# Refining an antibody against a Bradyrhizobium blue (type 1) copper domain-containing protein

The target is a blue (type 1) copper domain-containing protein from an unclassified Bradyrhizobium, possibly just one domain of it: MTANPGGAQATATPITRTFSRFTTVATAGDSAVLPNAGGSLQYTIKNAGSNSMNVFANPTASAPMSGILDSINGNSNTTPFALAAGKAVKFFCCAPGQWDTILSA

The starting antibody Fv, with heavy (HC) and light (LC) chains each numbered sequentially: VH: EVQLQQSGTVLARPGASVKMSCEASGYDLTDHYTHWLKKRPGQGLEWIGTIYPGIDFISYNQRFKGKAKLTAVTSTSTAYMELSSLTNEDSAVYYCTRFNNDDDDPGRFDYWGQGTTLTVSS VL: DIQMTQTTSSLSASLGDRVTISCRASQDINNVLTWYQQKPDGTVKLLIYYTDILQSGVPSRFSGSGSGTDYSLTISNLEQEDVANYFCQQLYDAPFTFGGGTKLEIK

All structures and binding outcomes here are computer predictions, not measurements.

## Step 1: HC 52 and HC 104

HC Tyr52, in CDR-H2, rests against target Pro14, while HC Asp104, in CDR-H3, grazes target Thr2. What does changing tyrosine 52 to valine and aspartate 104 to phenylalanine do to predicted binding?

It impairs it severely, so the start remains the best design so far. No reliable bound arrangement emerges. Aromatic rings stack well on proline and valine may be too short, but either replacement could be responsible.

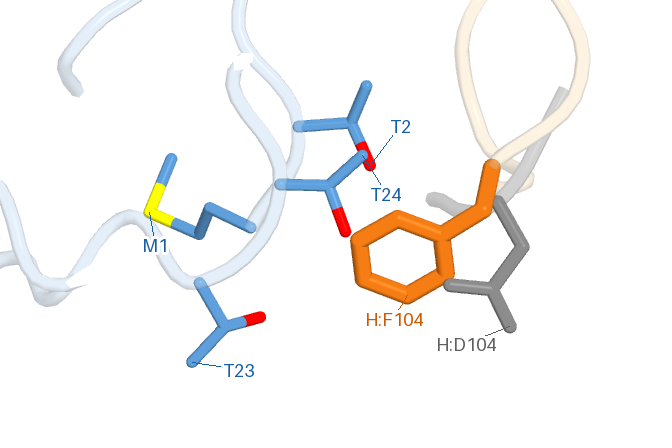
HC aspartate 104 to phenylalanine, overlaid on the earlier pose near target Met1 and Thr2, with the old side chain gray, the new orange and the target blue. Dashes in these pictures mark polar contacts in a single prediction; the text counts only contacts that most of the models share.

## Step 2: LC 30 and LC 91

LC Asn30, in CDR-L1, lies against target Thr27; LC Leu91, in CDR-L3, brushes target Pro5, Gly6 and Thr11. Are asparagine 30 to aspartate and leucine 91 to aspartate predicted to make a better binder?

No, a comparable one, and neither is kept. Both aspartates make only faint contact. HC Asp103 gains backbone partners at target Met1 and Thr2, perhaps offsetting contacts lost at target Asn4 and Pro5.

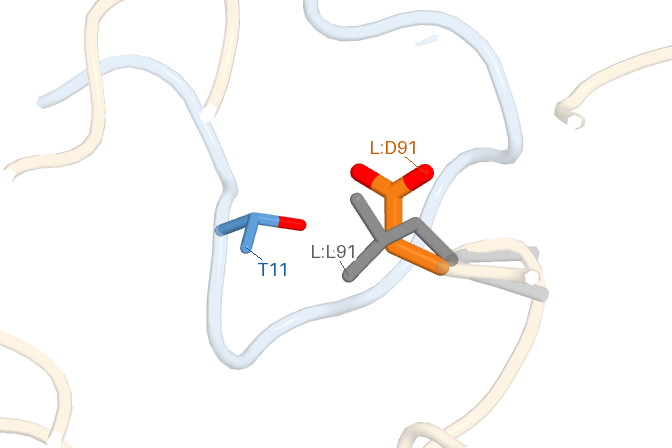
LC leucine 91 to aspartate, beside target Thr11.

## Step 3: HC 58 and LC 91

HC Ile58, in CDR-H2, hydrogen-bonds through its backbone to target Thr60, and LC Leu91 brushes target Pro5, Gly6 and Thr11. With isoleucine 58 to tyrosine and leucine 91 to threonine, how does predicted affinity compare?

It surpasses the start, making this the best design so far. HC Tyr58 keeps the bond and also leans on target Thr60, while LC Thr91 adds a light touch on target Ala8. Extra packing or a better fit for the smaller threonine could explain the gain.

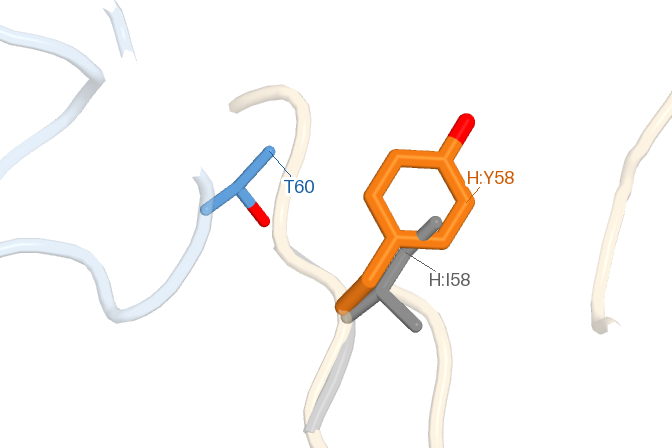
HC isoleucine 58 to tyrosine, beside target Thr60.

## Step 4: HC 50 and HC 104

HC Thr50, in CDR-H2, now just touches target Ala10, and HC Asp104 grazes target Thr2. Is predicted binding gained or reduced with threonine 50 to lysine and aspartate 104 to glutamate?

Greatly reduced; the complex no longer forms convincingly, and both are dropped. Target Ala10 sits among aromatic rings, where a long, charged lysine probably fits badly, although the glutamate may contribute.

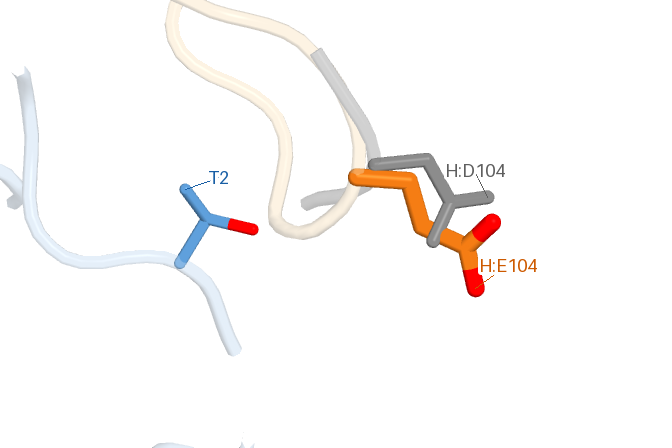
HC aspartate 104 to glutamate, overlaid on the earlier pose near target Thr2.

## Step 5: HC 57 and HC 99

HC Phe57, in CDR-H2, nestles among target Gln9, Ala10, Val33, Asn58 and Pro59. HC Phe99, in CDR-H3, contacts target Asn4 and Thr11. How do phenylalanine 57 to tyrosine and phenylalanine 99 to isoleucine affect predicted binding?

They weaken it sharply, leaving no dependable pose, and are discarded. The added hydroxyl may lack room or a partner, and isoleucine cannot reproduce a flat ring.

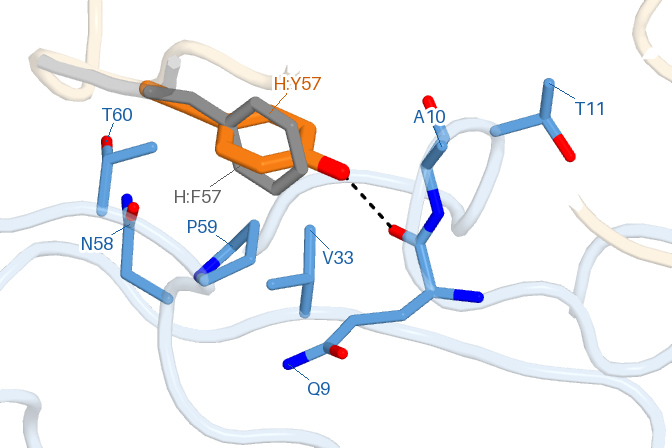
HC phenylalanine 57 to tyrosine, among target Gln9, Ala10, Val33, Asn58 and Pro59.

## Step 6: HC 57 and HC 107

HC Phe57 occupies that same niche, and the backbone of HC Gly107, in CDR-H3, hydrogen-bonds to target Asn4. Are phenylalanine 57 to tyrosine and glycine 107 to proline expected to improve the binder?

No, it is predicted to be far worse, with no settled pose, so step 3 stands. The tyrosine is now a repeat suspect, but proline stiffens the loop and lacks a backbone NH, which could suffice.

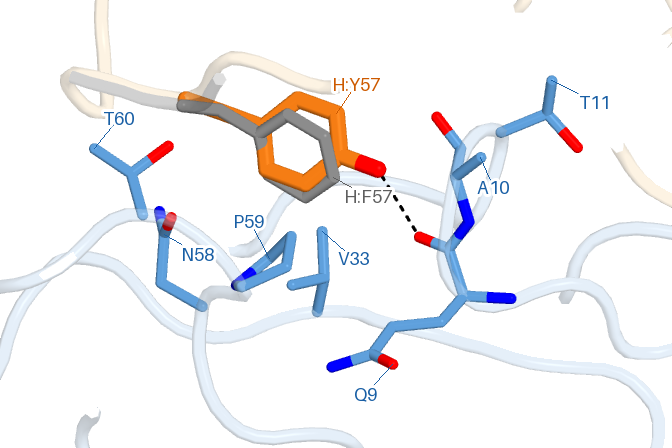
HC phenylalanine 57 to tyrosine, with target Gln9, Ala10, Val33 and Pro59.

## Step 7: HC 58 and HC 59

HC Tyr58 bonds to and leans on target Thr60; neighboring HC Ser59 skims target Ala10 and Pro59. Where do tyrosine 58 to phenylalanine and serine 59 to asparagine leave predicted affinity?

Close to the best design so far, which is retained. HC Phe58 preserves both interactions, suggesting the hydroxyl is dispensable. HC Asn59, His35 and Thr50 close in on target Ala10, yet more contact brings no clear benefit.

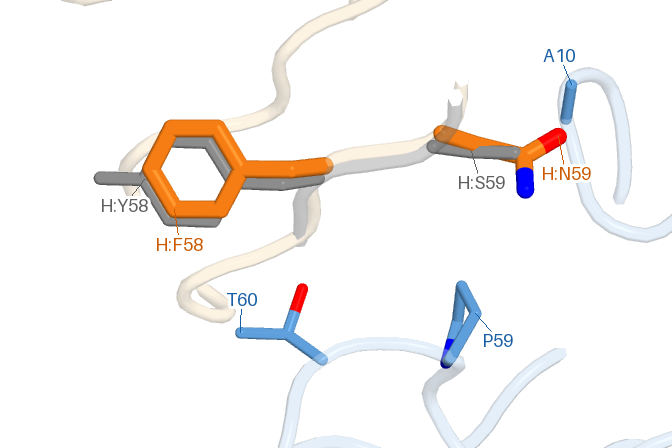
HC tyrosine 58 to phenylalanine and serine 59 to asparagine, near target Ala10, Pro59 and Thr60.

## Step 8: HC 99 and LC 30

HC Phe99 lies against target Asn4 and Thr11, while LC Asn30 now only grazes target Thr27. Does predicted binding rise or fall with phenylalanine 99 to asparagine and asparagine 30 to tyrosine?

It falls steeply, and neither stays. No trustworthy complex appears. Losing the ring at HC 99 plausibly leaves a gap, though the bulky tyrosine could also interfere.

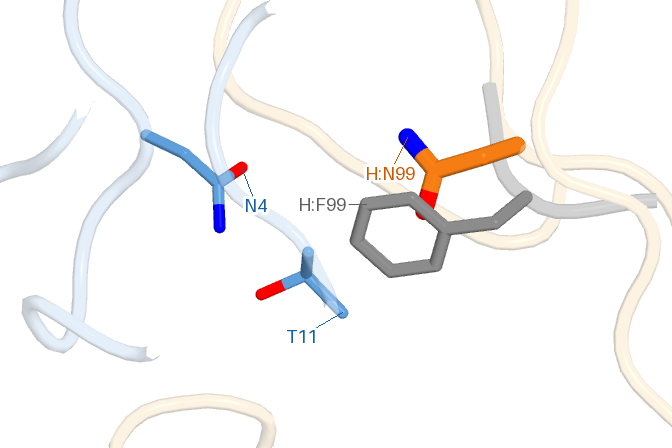
HC phenylalanine 99 to asparagine, beside target Asn4 and Thr11.

## Step 9: HC 55 and HC 58

HC Ile55, in CDR-H2, contacts target Pro35 and bonds through its backbone to target Asn58; HC Tyr58 holds target Thr60. What becomes of predicted binding with isoleucine 55 to aspartate and tyrosine 58 to histidine?

It suffers badly, the pose becomes uncertain, and the pair is dropped. Placing a charge against nonpolar proline is probably costly, though histidine's share is unknown.

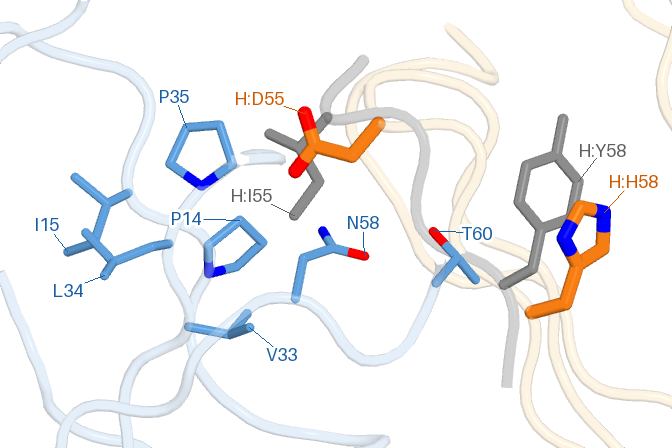
HC isoleucine 55 to aspartate and tyrosine 58 to histidine, near target Pro14, Pro35, Asn58 and Thr60.

## Step 10: HC 58 and LC 94

HC Tyr58 still holds target Thr60, and LC Ala94, in CDR-L3, lightly touches target Ala8. Do tyrosine 58 to isoleucine and alanine 94 to glutamate give a better predicted binder?

Yes, and it becomes the best design so far. LC Glu94 hydrogen-bonds to the backbone of target Gln9 and Ala10, as suits a carboxylate facing exposed NH groups. HC Ile55 gains a backbone bond with target Asn36. Restored HC Ile58 keeps its bond but sheds the packing, so the glutamate seems the likelier contributor.

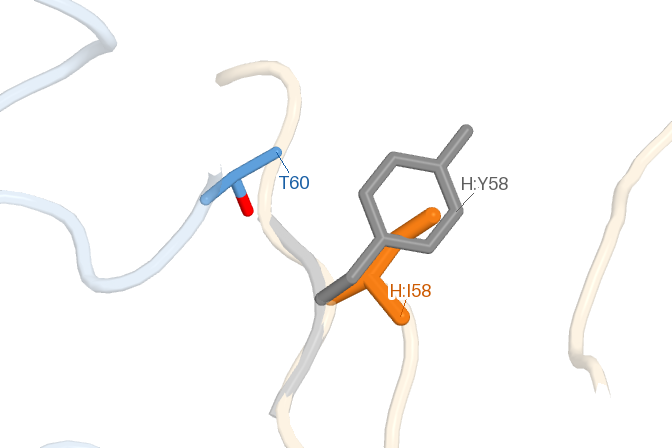
HC tyrosine 58 to isoleucine, beside target Thr60.

## Step 11: HC 107 and LC 92

HC Gly107 bonds to target Asn4, and LC Tyr92, in CDR-L3, covers target Gly6. How does predicted affinity fare with glycine 107 to alanine and tyrosine 92 to serine?

It falls far short of step 10, which stands. HC Ala107 keeps the bond, but LC Ser92 only skims target Gly6 and Ala8. Bonds from HC Ile55 to target Asn36 and HC Asn101 to target Thr11 vanish. Glycine's bare backbone may need a broad ring over it, or alanine may strain CDR-H3.

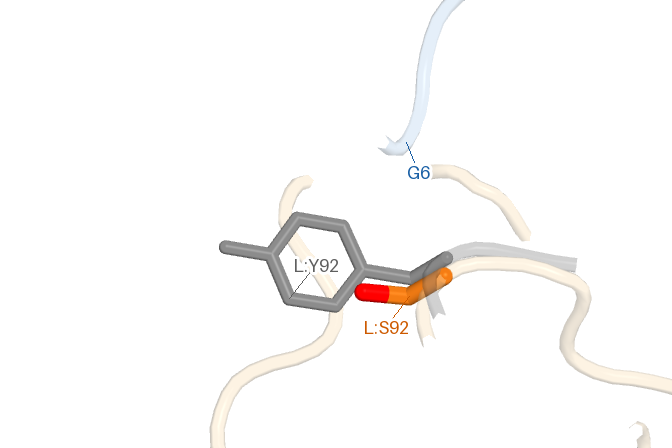
LC tyrosine 92 to serine, beside target Gly6.

## Step 12: HC 99 and HC 104

HC Phe99 contacts target Asn4 and Thr11; HC Asp104 grazes target Thr2. Is modelled binding gained or lost with phenylalanine 99 to asparagine and aspartate 104 to phenylalanine?

Much is lost, no credible pose remains, and both are discarded. A ring at HC 104 apparently cannot compensate for one removed at HC 99, and may itself be harmful.

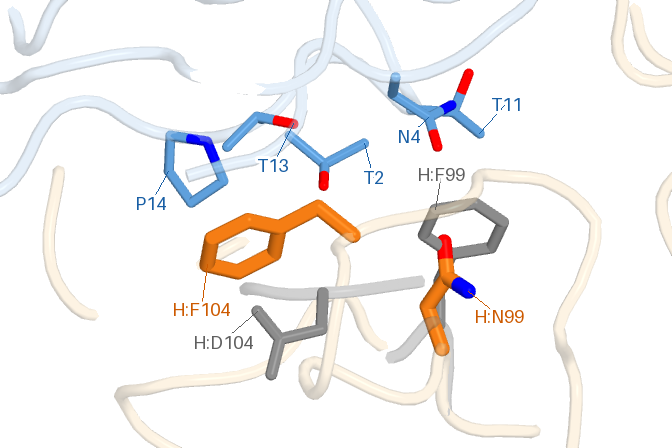
HC aspartate 104 to phenylalanine and phenylalanine 99 to asparagine, overlaid on the earlier pose near target Thr2, Asn4 and Thr11.

## Step 13: HC 56 and LC 91

HC Asp56, in CDR-H2, touches target Asn36 and bonds through its backbone to target Thr60. LC Thr91 brushes target Pro5, Gly6, Ala8 and Thr11. What do aspartate 56 to threonine and threonine 91 to valine mean for predicted binding?

Little changes, so step 10 is retained. HC Thr56 keeps both interactions, suggesting the charge is unnecessary. LC Val91 settles against target Thr11, while HC Ile55 loses its bond with target Asn36.

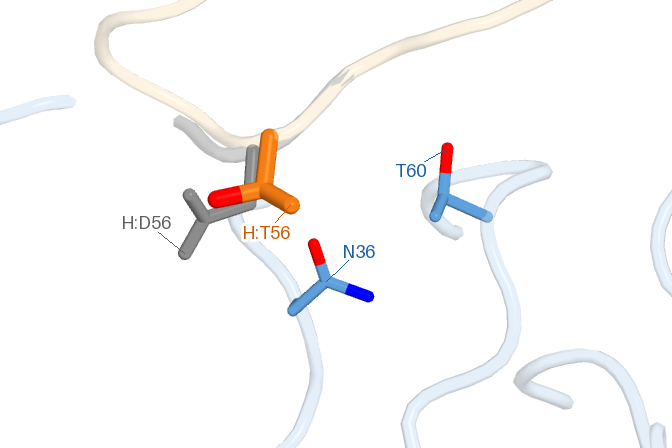
HC aspartate 56 to threonine, near target Asn36 and Thr60.

## Step 14: HC 102 and LC 94

HC Asp102, in CDR-H3, grazes target Thr2; LC Glu94 bonds to target Gln9 and Ala10. Are aspartate 102 to valine and glutamate 94 to isoleucine predicted to bind better?

No, far worse, and neither is kept. HC Val102 makes no lasting contact, and LC Ile94 merely brushes target Ala8 and Ala10. Isoleucine's side chain cannot accept hydrogen bonds, which probably matters, though contacts also shift around HC Ile55 and Asn101.

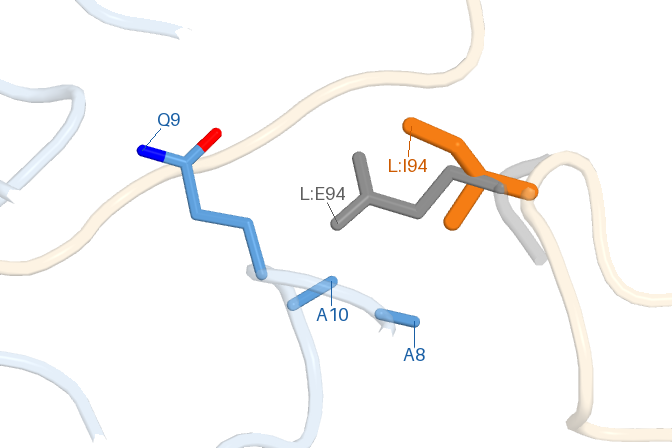
LC glutamate 94 to isoleucine, beside target Ala8, Gln9 and Ala10.

## Step 15: HC 33 and HC 52

HC Tyr33, in CDR-H1, lies along target Ala10, Thr11 and Ala12, hydrogen-bonding to the Ala12 backbone. HC Tyr52 rests on target Pro14. How does expected affinity compare after tyrosine 33 to threonine and tyrosine 52 to phenylalanine?

It trails far behind, with no convincing complex, so both are dropped. Threonine probably cannot span that stretch, whereas phenylalanine, which keeps its ring, seems the milder replacement.

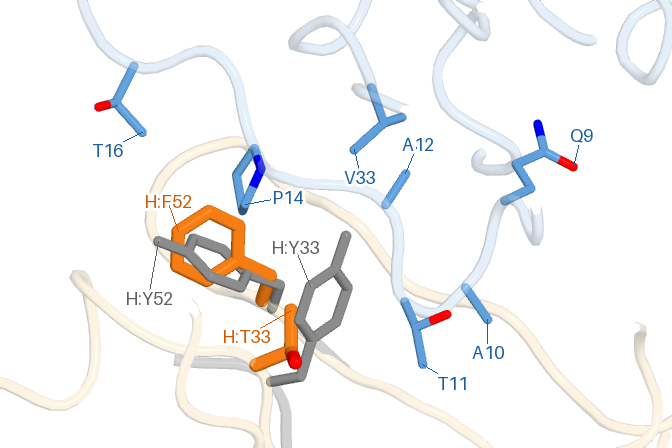
HC tyrosine 33 to threonine and tyrosine 52 to phenylalanine, near target Ala10, Thr11, Ala12 and Pro14.

## Step 16: HC 33 and HC 99

HC Tyr33 lines target Ala10 to Ala12, and HC Phe99 meets target Asn4 and Thr11. Do tyrosine 33 to leucine and phenylalanine 99 to leucine strengthen or weaken predicted binding?

They weaken it drastically and are discarded. No reliable pose forms, suggesting that hydrophobicity alone cannot replace these flat rings and the tyrosine's hydrogen bond.

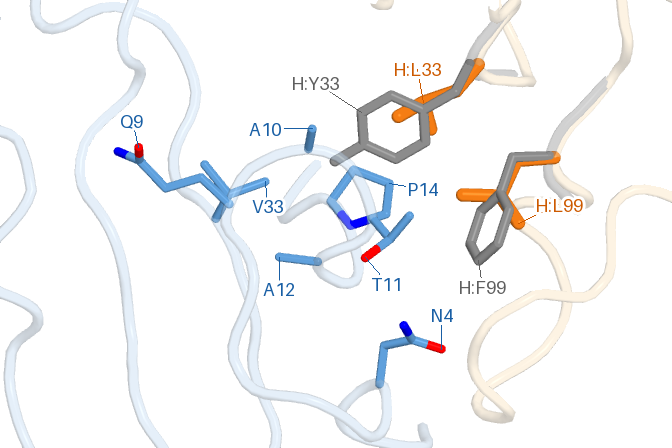
HC tyrosine 33 to leucine and phenylalanine 99 to leucine, overlaid on the earlier pose near target Asn4, Ala10, Thr11 and Ala12.

## Step 17: HC 55 and LC 94

HC Ile55 contacts target Pro14 and Pro35, with backbone bonds to target Asn36 and Asn58. LC Glu94 bonds to target Gln9 and Ala10. What do isoleucine 55 to methionine and glutamate 94 to alanine do to predicted binding?

They impair it, and neither is kept. HC Met55 additionally reaches target Val33 but loses the Asn36 bond, while LC Ala94 only grazes target Ala8. Losing the glutamate's bonds again accompanies a decline, though methionine may share the blame.

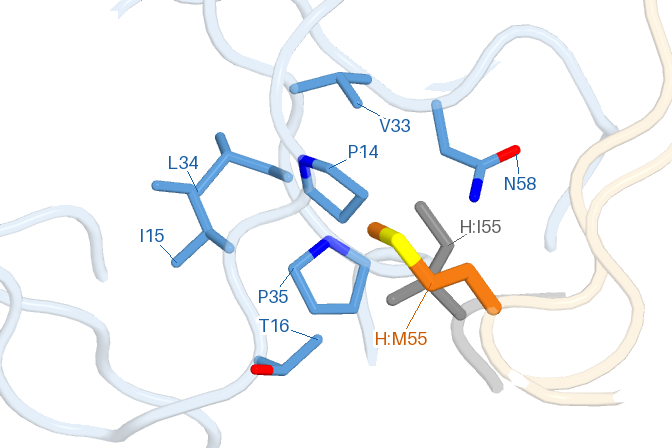
HC isoleucine 55 to methionine, near target Pro14, Val33, Pro35 and Asn58.

## The resulting design

The best overall comes from step 10 and carries LC leucine 91 to threonine and LC alanine 94 to glutamate. It is predicted to bind far better than the start, with moderate confidence in the interface.

Its sequence is: VH: EVQLQQSGTVLARPGASVKMSCEASGYDLTDHYTHWLKKRPGQGLEWIGTIYPGIDFISYNQRFKGKAKLTAVTSTSTAYMELSSLTNEDSAVYYCTRFNNDDDDPGRFDYWGQGTTLTVSS VL: DIQMTQTTSSLSASLGDRVTISCRASQDINNVLTWYQQKPDGTVKLLIYYTDILQSGVPSRFSGSGSGTDYSLTISNLEQEDVANYFCQQTYDEPFTFGGGTKLEIK

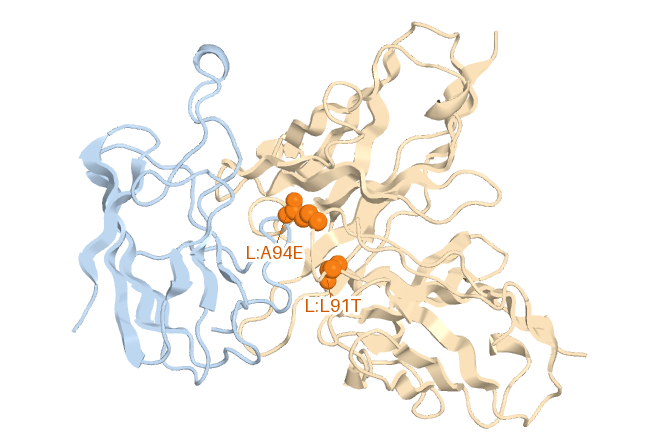
The whole final complex, target pale blue and binder pale orange, with side chains that differ from the start as orange spheres.

## What this target wants

The site is mostly loops, rich in small residues and exposed backbone. The predictions favor aromatic rings against them: HC Tyr33 along target Ala10 to Ala12, HC Tyr52 on Pro14, HC Phe57 between Ala10, Val33 and Pro59, HC Phe99 at Asn4 and Thr11, and LC Tyr92 over Gly6. HC Trp47 and LC Phe96, never varied, also surround target Ala10.

They also favor glutamate at LC 94 for the target's Gln9 and Ala10 backbone, nonpolar isoleucine at HC 55, small side chains at HC 50 and 107, and a compact threonine or valine at LC 91. HC 56 and 58 bond through their backbones and tolerate some variety.

The predictions argue against removing those rings, adding a hydroxyl at HC 57, or placing charge at HC 50 or 55. Replacing HC Asp102 or Asp104 also accompanies large predicted losses, which their faint contacts do not explain. Because every replacement comes paired with another, each preference remains an inference.